Engineer: We have a 112-residue nanobody against a transcriptional regulator from Alphaproteobacteria, possibly a single domain of it. How does the starting design sit?

Target: MAAETNDLSDRALSIFSFAAYHHLISGQPISSVVRRDGSGHRADPEGAAEVESRGLATLSDDEITFTEPGVAFVEQVVAAIRQATGR

Starting nanobody: EVQLVESGGGLVQAGGSLRLSCVASGITSSMKALAWYRQPPGNERDWVATIIGNLQLEADSVKGRFTVSRDNAKNTLYLQMNSLEPEDTATYYCWDLRNHIWGQGTLVTVSS

In silico complex, binder last:
């Protein structure tokens, strides 16, 4: 019996990847991301629902707001991206 | 149906240590969704620690002092609490995020 070893789906990880992108560009910690903007971006709805169901974020009409564990995870994603180049 | 039972709480002096256990019973396909929260007297429940995959996440207030771990064979989530301070006094709860189930809690009292 092979158990699924991935904790979060790729759809959920896409939400954190978007947050990590903004952290890297702005140089500042990120506590929320938009669900959609006026330019056609839309956070993956299954990913957002999964992130909320794990207690890692709360959803409003316009934003995904990370909880304390969600923010902690975003920081780990940023750290992992930096580590890929030895930082 | 899922049930969560916390244990290991008690009265301890500042600087001491305790290990909490949360045993999940019933359908336990998702130990991944368990987390530790605590509720100080007269306050809201606050997140303490969570495991995502092999990554331990801790609230800043307990980082370096508390360690979360799990034993999937025993359906048990652990919280090792070291260097306890009076501010750590709270009822500690195990939370199943997927089923929205709280345990009954275990009281930790840290005296000076």
């Amino acid at each position: 019996m092979a158990a699924e070893t991935n904790d979060l789906s790729d759809r959920a990880l896409s939400i954190f990847s978007f947050a990590a992108y903004h952290h890297l560009i702005s140089g500042q910690p990120i506590s929320s991301v938009v669900r959609r903007d006026g330019s056609g971006h839309r956070a993956d709805p299954e990913g957002a629902a999964e992130v909320e169901s794990r207690g890692l974020a709360t959803l409003s009409d316009d934003e995904i707001t990370f909880t304390e564990p969600g923010v902690a995870f975003v920081e780990q994603v940023v750290a992992a991206i930096r580590q890929a180049t030895g930082r | 149906e899922v049930q969560l039972v916390e244990s290991g709480g008690g009265l301890v002096q500042a600087g001491g240590s305790l290990r909490l256990s949360c045993v999940a019973s019933g359908i336990t396909s998702s130990m991944k969704a368990l987390a530790w929260y605590r509720q100080p007297p007269g306050n809201e429940r606050d997140w303490v620690a969570t495991i995502i995959g092999n990554l331990q996440l801790e609230a800043d207030s307990v980082k370096g002092r508390f360690t979360v771990s799990r034993d999937n064979a025993k359906n048990t989530l652990y919280l090792q609490m070291n260097s306890l301070e009076p501010e750590d006094t709270a009822t500690y709860y195990c939370w199943d995020l997927r089923n929205h189930i709280w345990g009954q809690g275990t009281l930790v009292t840290v005296s000076s």

Analyst: Everything I say about structures and binding effects is computed, with nothing measured. Numbering runs sequentially along each chain, without an antibody scheme.

The binder's CDR2 residues I52, L55 and L57 cover a largely hydrophobic target patch including L8, L56, A72 and F73, while framework W47 rests on target E68, P69 and A72. The backbone of binder G53 hydrogen-bonds to target D7. In CDR1, K32 bonds to the target's E4 backbone and, through its own backbone, to target R54. That arginine also has CDR3's L97 against it and the like-charged R98 nearby.

Engineer: What does L55→Y in the binder's CDR2 do?

Analyst: It comes out about level in the prediction. Leucine touches target F73 and Q76, whereas tyrosine keeps only F73. The pose shifts, and the backbones of binder I51 and G53 gain hydrogen bonds to target N6. Gains and losses may cancel, and the starting design stays.

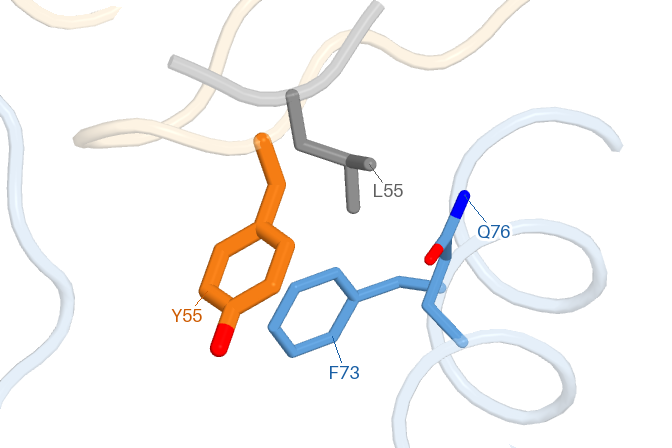
Binder L55→Y is shown near target F73 and Q76, with the old side chain gray, the new one orange and target residues blue. Only one of the repeated predictions is pictured each time, with dashes for its possible hydrogen bonds; the text goes by what most predictions agree on, which may be fewer bonds.

Engineer: And G53→E, in the same loop?

Analyst: That variant is predicted to bind worse. Glycine's backbone bonds to target D7, but with glutamate the binder has no reliable placement. An acid beside D7 could be repelled, or any side chain might crowd this spot.

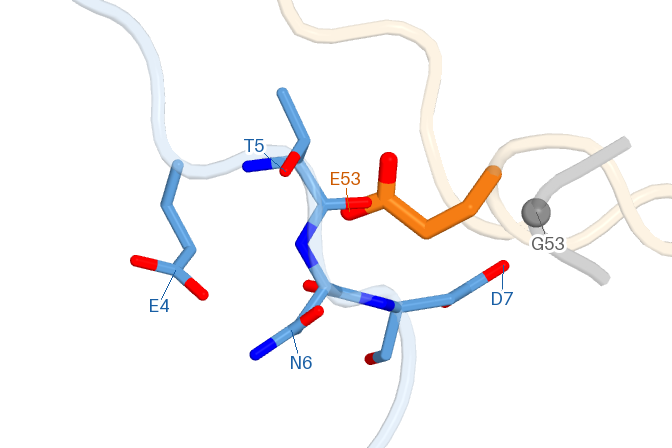
G53→E is laid onto the earlier pose, beside target E4, T5, N6 and D7.

Engineer: How about L57→F, also in CDR2?

Analyst: It is inferior by the score. Leucine lies against target A72 and F73, and the phenylalanine variant's pose is uncertain. A rigid ring may fit that helix surface less easily.

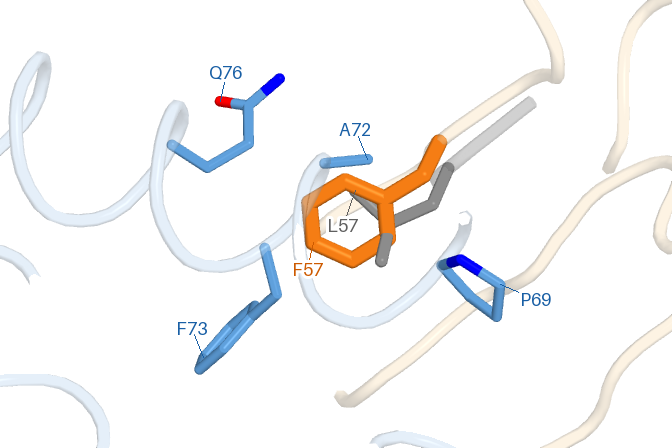
L57→F appears with target P69, A72, F73 and Q76.

Engineer: What happens with T50→S in CDR2?

Analyst: The score is essentially unchanged. Both residues only graze target P69, so the lost methyl group probably matters little. Binder Q56 gains a backbone bond to target Q76 and binder L57 reaches P69, but I52 loses target F73. We keep threonine.

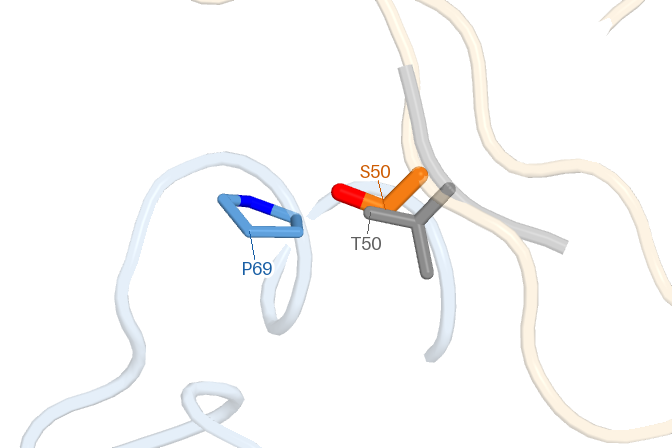
T50→S is shown beside target P69.

Engineer: Suppose we take I52→W on the hydrophobic patch?

Analyst: It comes out behind in the prediction. Isoleucine nestles among target D7, L8, L56 and F73, while tryptophan leaves the docking unresolved. I infer that the space is too tight for its double ring.

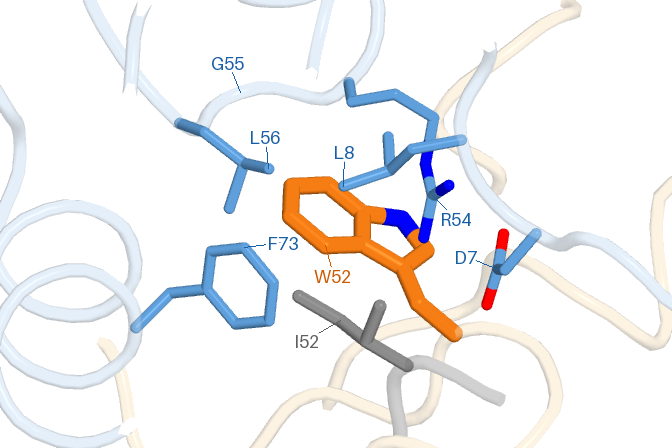
I52→W is overlaid on the earlier pose among target D7, L8, R54, G55, L56 and F73.

Engineer: What about T50→F together with L97→D in CDR3?

Analyst: The pair scores about the same, though its pose is doubtful. Originally, T50 skims target P69 and L97 leans on target R54. Aspartate could in principle pair with that arginine, but I can't establish the new contacts or separate the substitutions. Neither is kept.

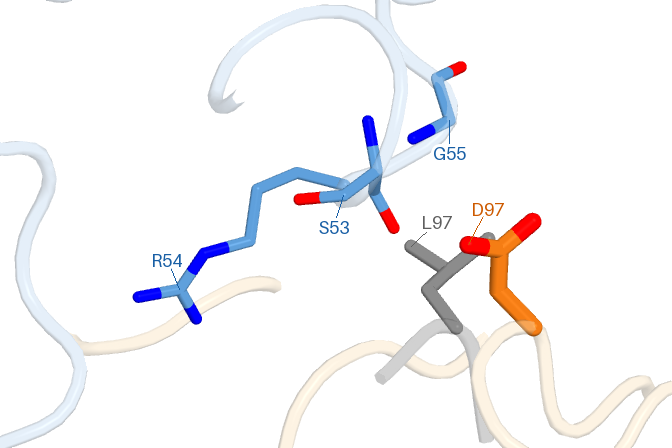
L97→D is drawn with target S53, R54 and G55.

Engineer: How does G53→H fare?

Analyst: Predicted binding is worse. Glycine's backbone bond to target D7 gives way to an uncertain pose. Histidine is mostly neutral, so charge repulsion alone is unlikely to explain this position.

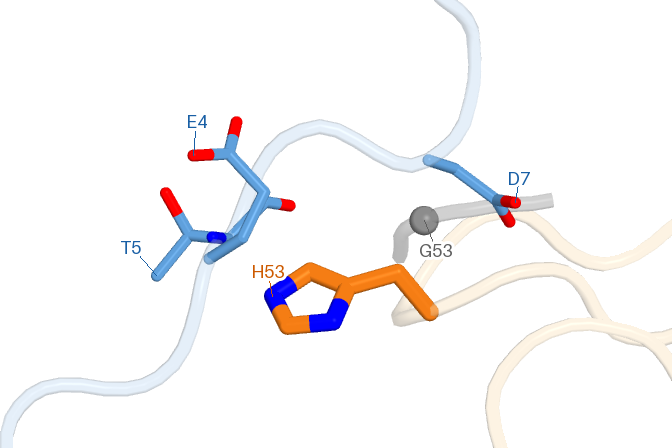
G53→H is placed on the earlier pose near target E4, T5 and D7.

Engineer: And the smaller G53→V?

Analyst: It too is inferior by the score, with no dependable pose in which to check the bond to target D7. Acidic, aromatic and branched replacements all fall behind, suggesting that the loop needs glycine's small size or backbone freedom.

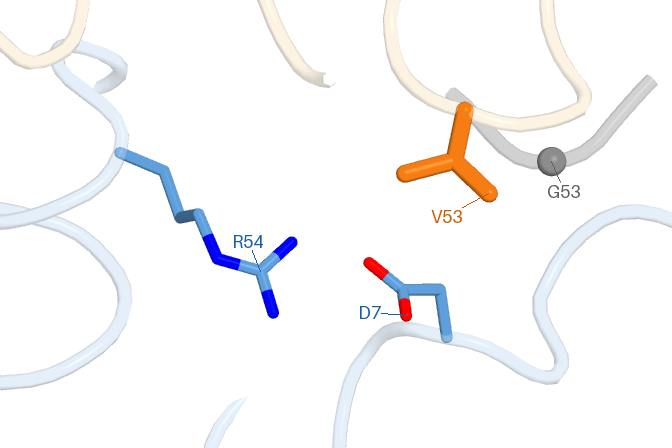
G53→V is shown with target D7 and R54.

Engineer: What does L57→Y give?

Analyst: The prediction puts it behind the starting design. Leucine's contact with target A72 and F73 is replaced by an unsettled pose. Since phenylalanine behaves similarly, the ring is a likelier cause than the hydroxyl.

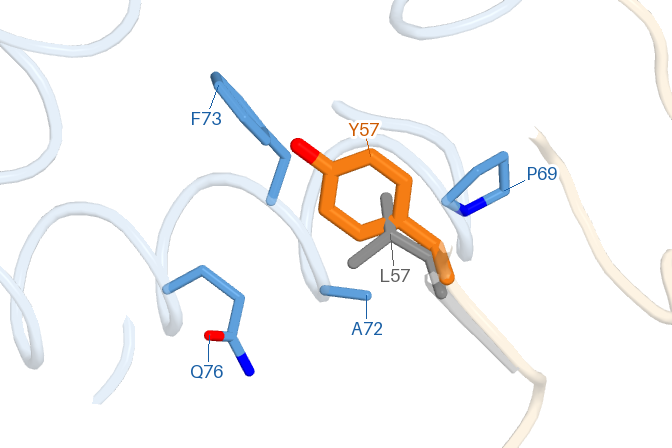
L57→Y is superimposed on the earlier pose by target P69, A72, F73 and Q76.

Engineer: Binder R98 sits near the target's R54. What about R98→M?

Analyst: That is predicted to bind worse, and its placement is unreliable. Removing a positive charge near another should ease repulsion, so the contacts don't explain this result. The starting design remains the best design so far.

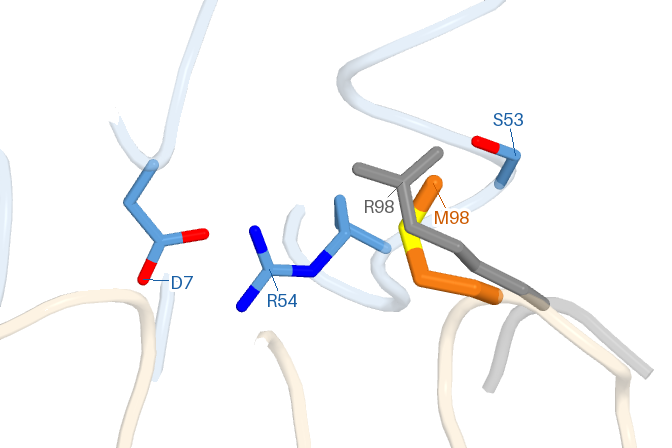
R98→M is laid onto the earlier pose near target D7, S53 and R54.

Engineer: And next door, L97→H?

Analyst: This comes out far ahead in the prediction. Leucine simply rests on target R54. Histidine keeps that contact, extends to target G55 and hydrogen-bonds to the target's E52 backbone. A ring that can both pack and bond seems well suited to the end of this helix, where backbone groups are exposed. It becomes the best design so far.

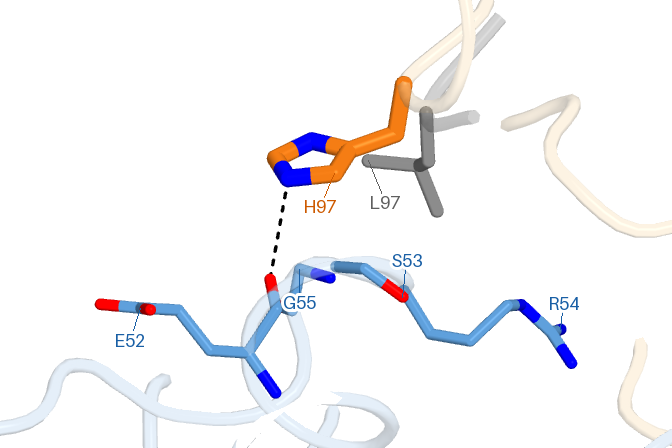
L97→H appears with target E52, S53, R54 and G55.

Engineer: On that background, what do K32→D in CDR1 and N54→R in CDR2 do?

Analyst: Together they are superior by the score, and both carry forward. Binder N54 has no stable contact, whereas the new arginine forms a salt bridge with target D7 and bonds to it through its own backbone. At binder position 32, aspartate touches target N6 where lysine touches D7, keeping the packing and backbone bond with target R54.

Elsewhere, binder I52 trades target F73 for target R54, Q56 bonds to target Q76, and L57 reaches target P69. Binder G53 loses its D7 bond, and L55 loses Q76. The salt bridge is a plausible contributor, but neither substitution is isolated.

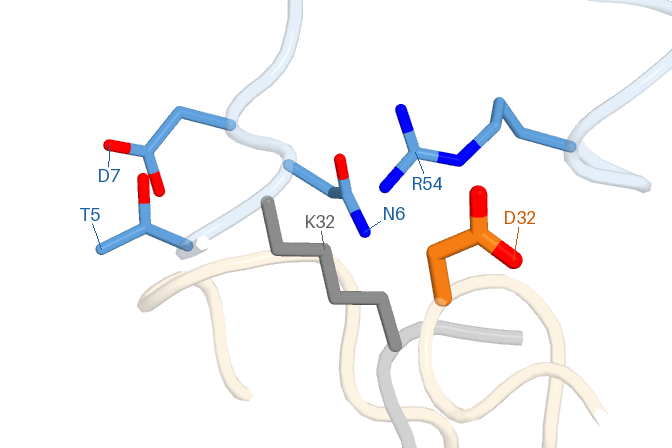
K32→D is shown among target T5, N6, D7 and R54.

Engineer: What if we add A33→N in CDR1?

Analyst: It is predicted to bind better, making it the best design so far. Alanine only brushes target S53, while asparagine lies against target R54 and hydrogen-bonds to its backbone. Binder H97 switches its bonding from the target's E52 backbone to those of S53 and G55, and binder R54 settles against target D7. The small amide appears to supply a polar partner that alanine cannot.

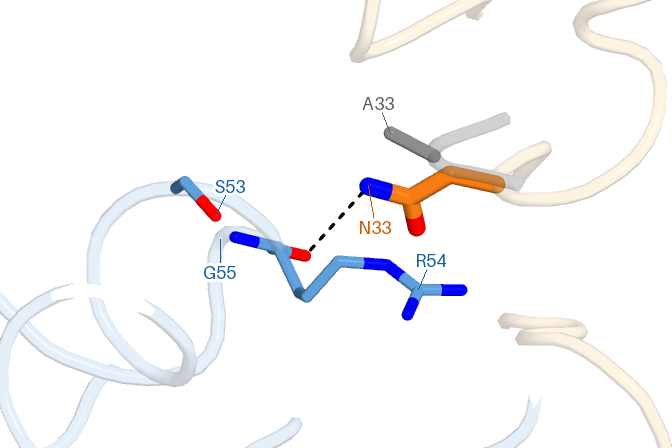
A33→N is drawn beside target S53, R54 and G55.

Engineer: How do Q56→P and E58→Y in CDR2 compare?

Analyst: They roughly tie with the best design so far, and neither is adopted. Proline, which lacks a backbone NH, loses glutamine's backbone bond to target Q76. Tyrosine, like glutamate, hardly reaches target A72. Binder R54 also loses its packing against D7, and L57 against Q76. The contacts don't show why these losses cost so little.

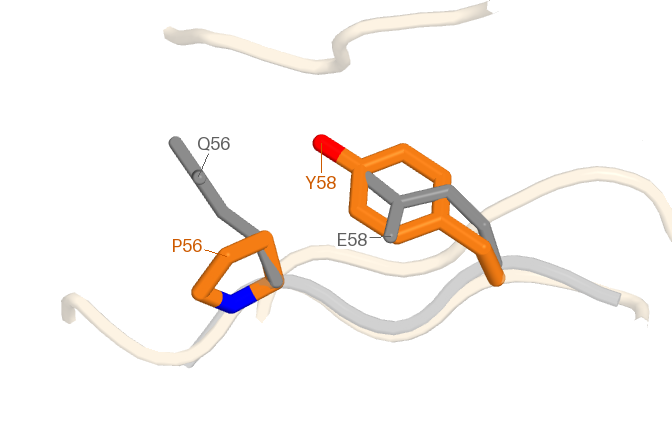
Q56→P and E58→Y are shown with no target residue close enough to draw.

Engineer: What about M31→L in CDR1?

Analyst: It falls behind in the prediction, although neither residue makes lasting contact with the target. Binder N33 loses its bond to the target's R54 backbone, binder R54 its packing on D7, and L57 its contact with A72. Methionine may help indirectly by shaping the loop, so it stays.

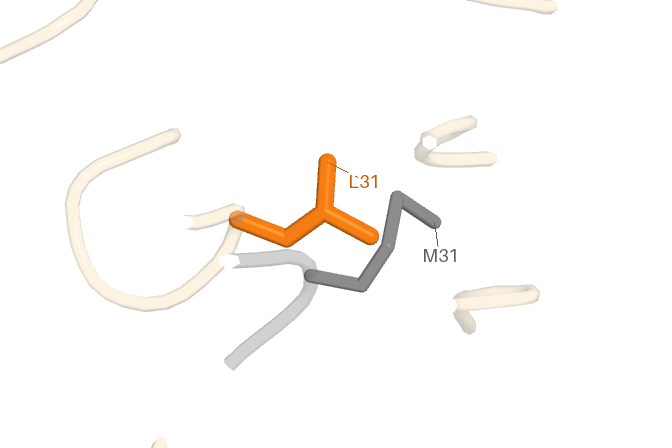
M31→L is shown without any target residue in drawing range.

Engineer: And L55→I with L57→F in CDR2?

Analyst: That variant is far inferior by the score. Isoleucine keeps target F73 and adds L8. Phenylalanine keeps target P69 and F73 and gains target L56, but gives up leucine's contacts with A72 and Q76. The earlier results for rings at position 57 make it suspect, though isoleucine's share is unknown.

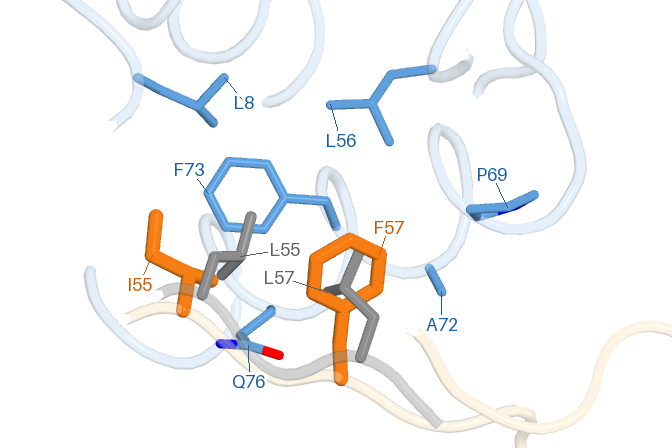
L55→I and L57→F appear with target L8, L56, P69, A72, F73 and Q76.

Engineer: Which design is best overall?

Analyst: The one carrying K32→D, A33→N, N54→R and L97→H. It comes out far ahead of the start in the prediction, with a confidently modelled interface.

Final nanobody: EVQLVESGGGLVQAGGSLRLSCVASGITSSMDNLAWYRQPPGNERDWVATIIGRLQLEADSVKGRFTVSRDNAKNTLYLQMNSLEPEDTATYYCWDHRNHIWGQGTLVTVSS

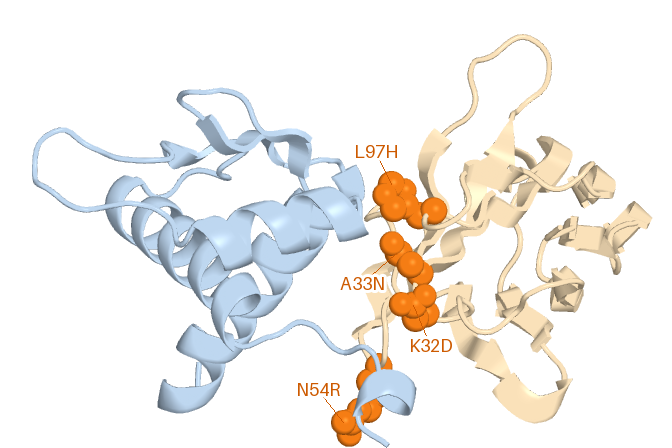
The whole final complex shows the target in pale blue and the binder in pale orange, with side chains that differ from the start as orange spheres.

Engineer: So what does this target want from a binder?

Analyst: The predictions favor polar partners around a hydrophobic center. At the target's S53 to G55 stretch, they favor side chains that both pack and bond to backbone, namely binder H97 and N33. At target N6 and D7, they favor binder D32 and R54 as a pair, supplying a hydrogen bond and a salt bridge.

The center suits moderately sized aliphatic residues: binder I52 against target L8 and L56, L55 against F73, and L57 along P69, A72, F73 and Q76. Framework W47 adds cover over target E68, P69 and A72.

The predictions argue against tryptophan at binder position 52, aromatic rings at 57 and replacing G53. They also favor keeping binder M31 and R98, whose direct contacts alone would not suggest their value.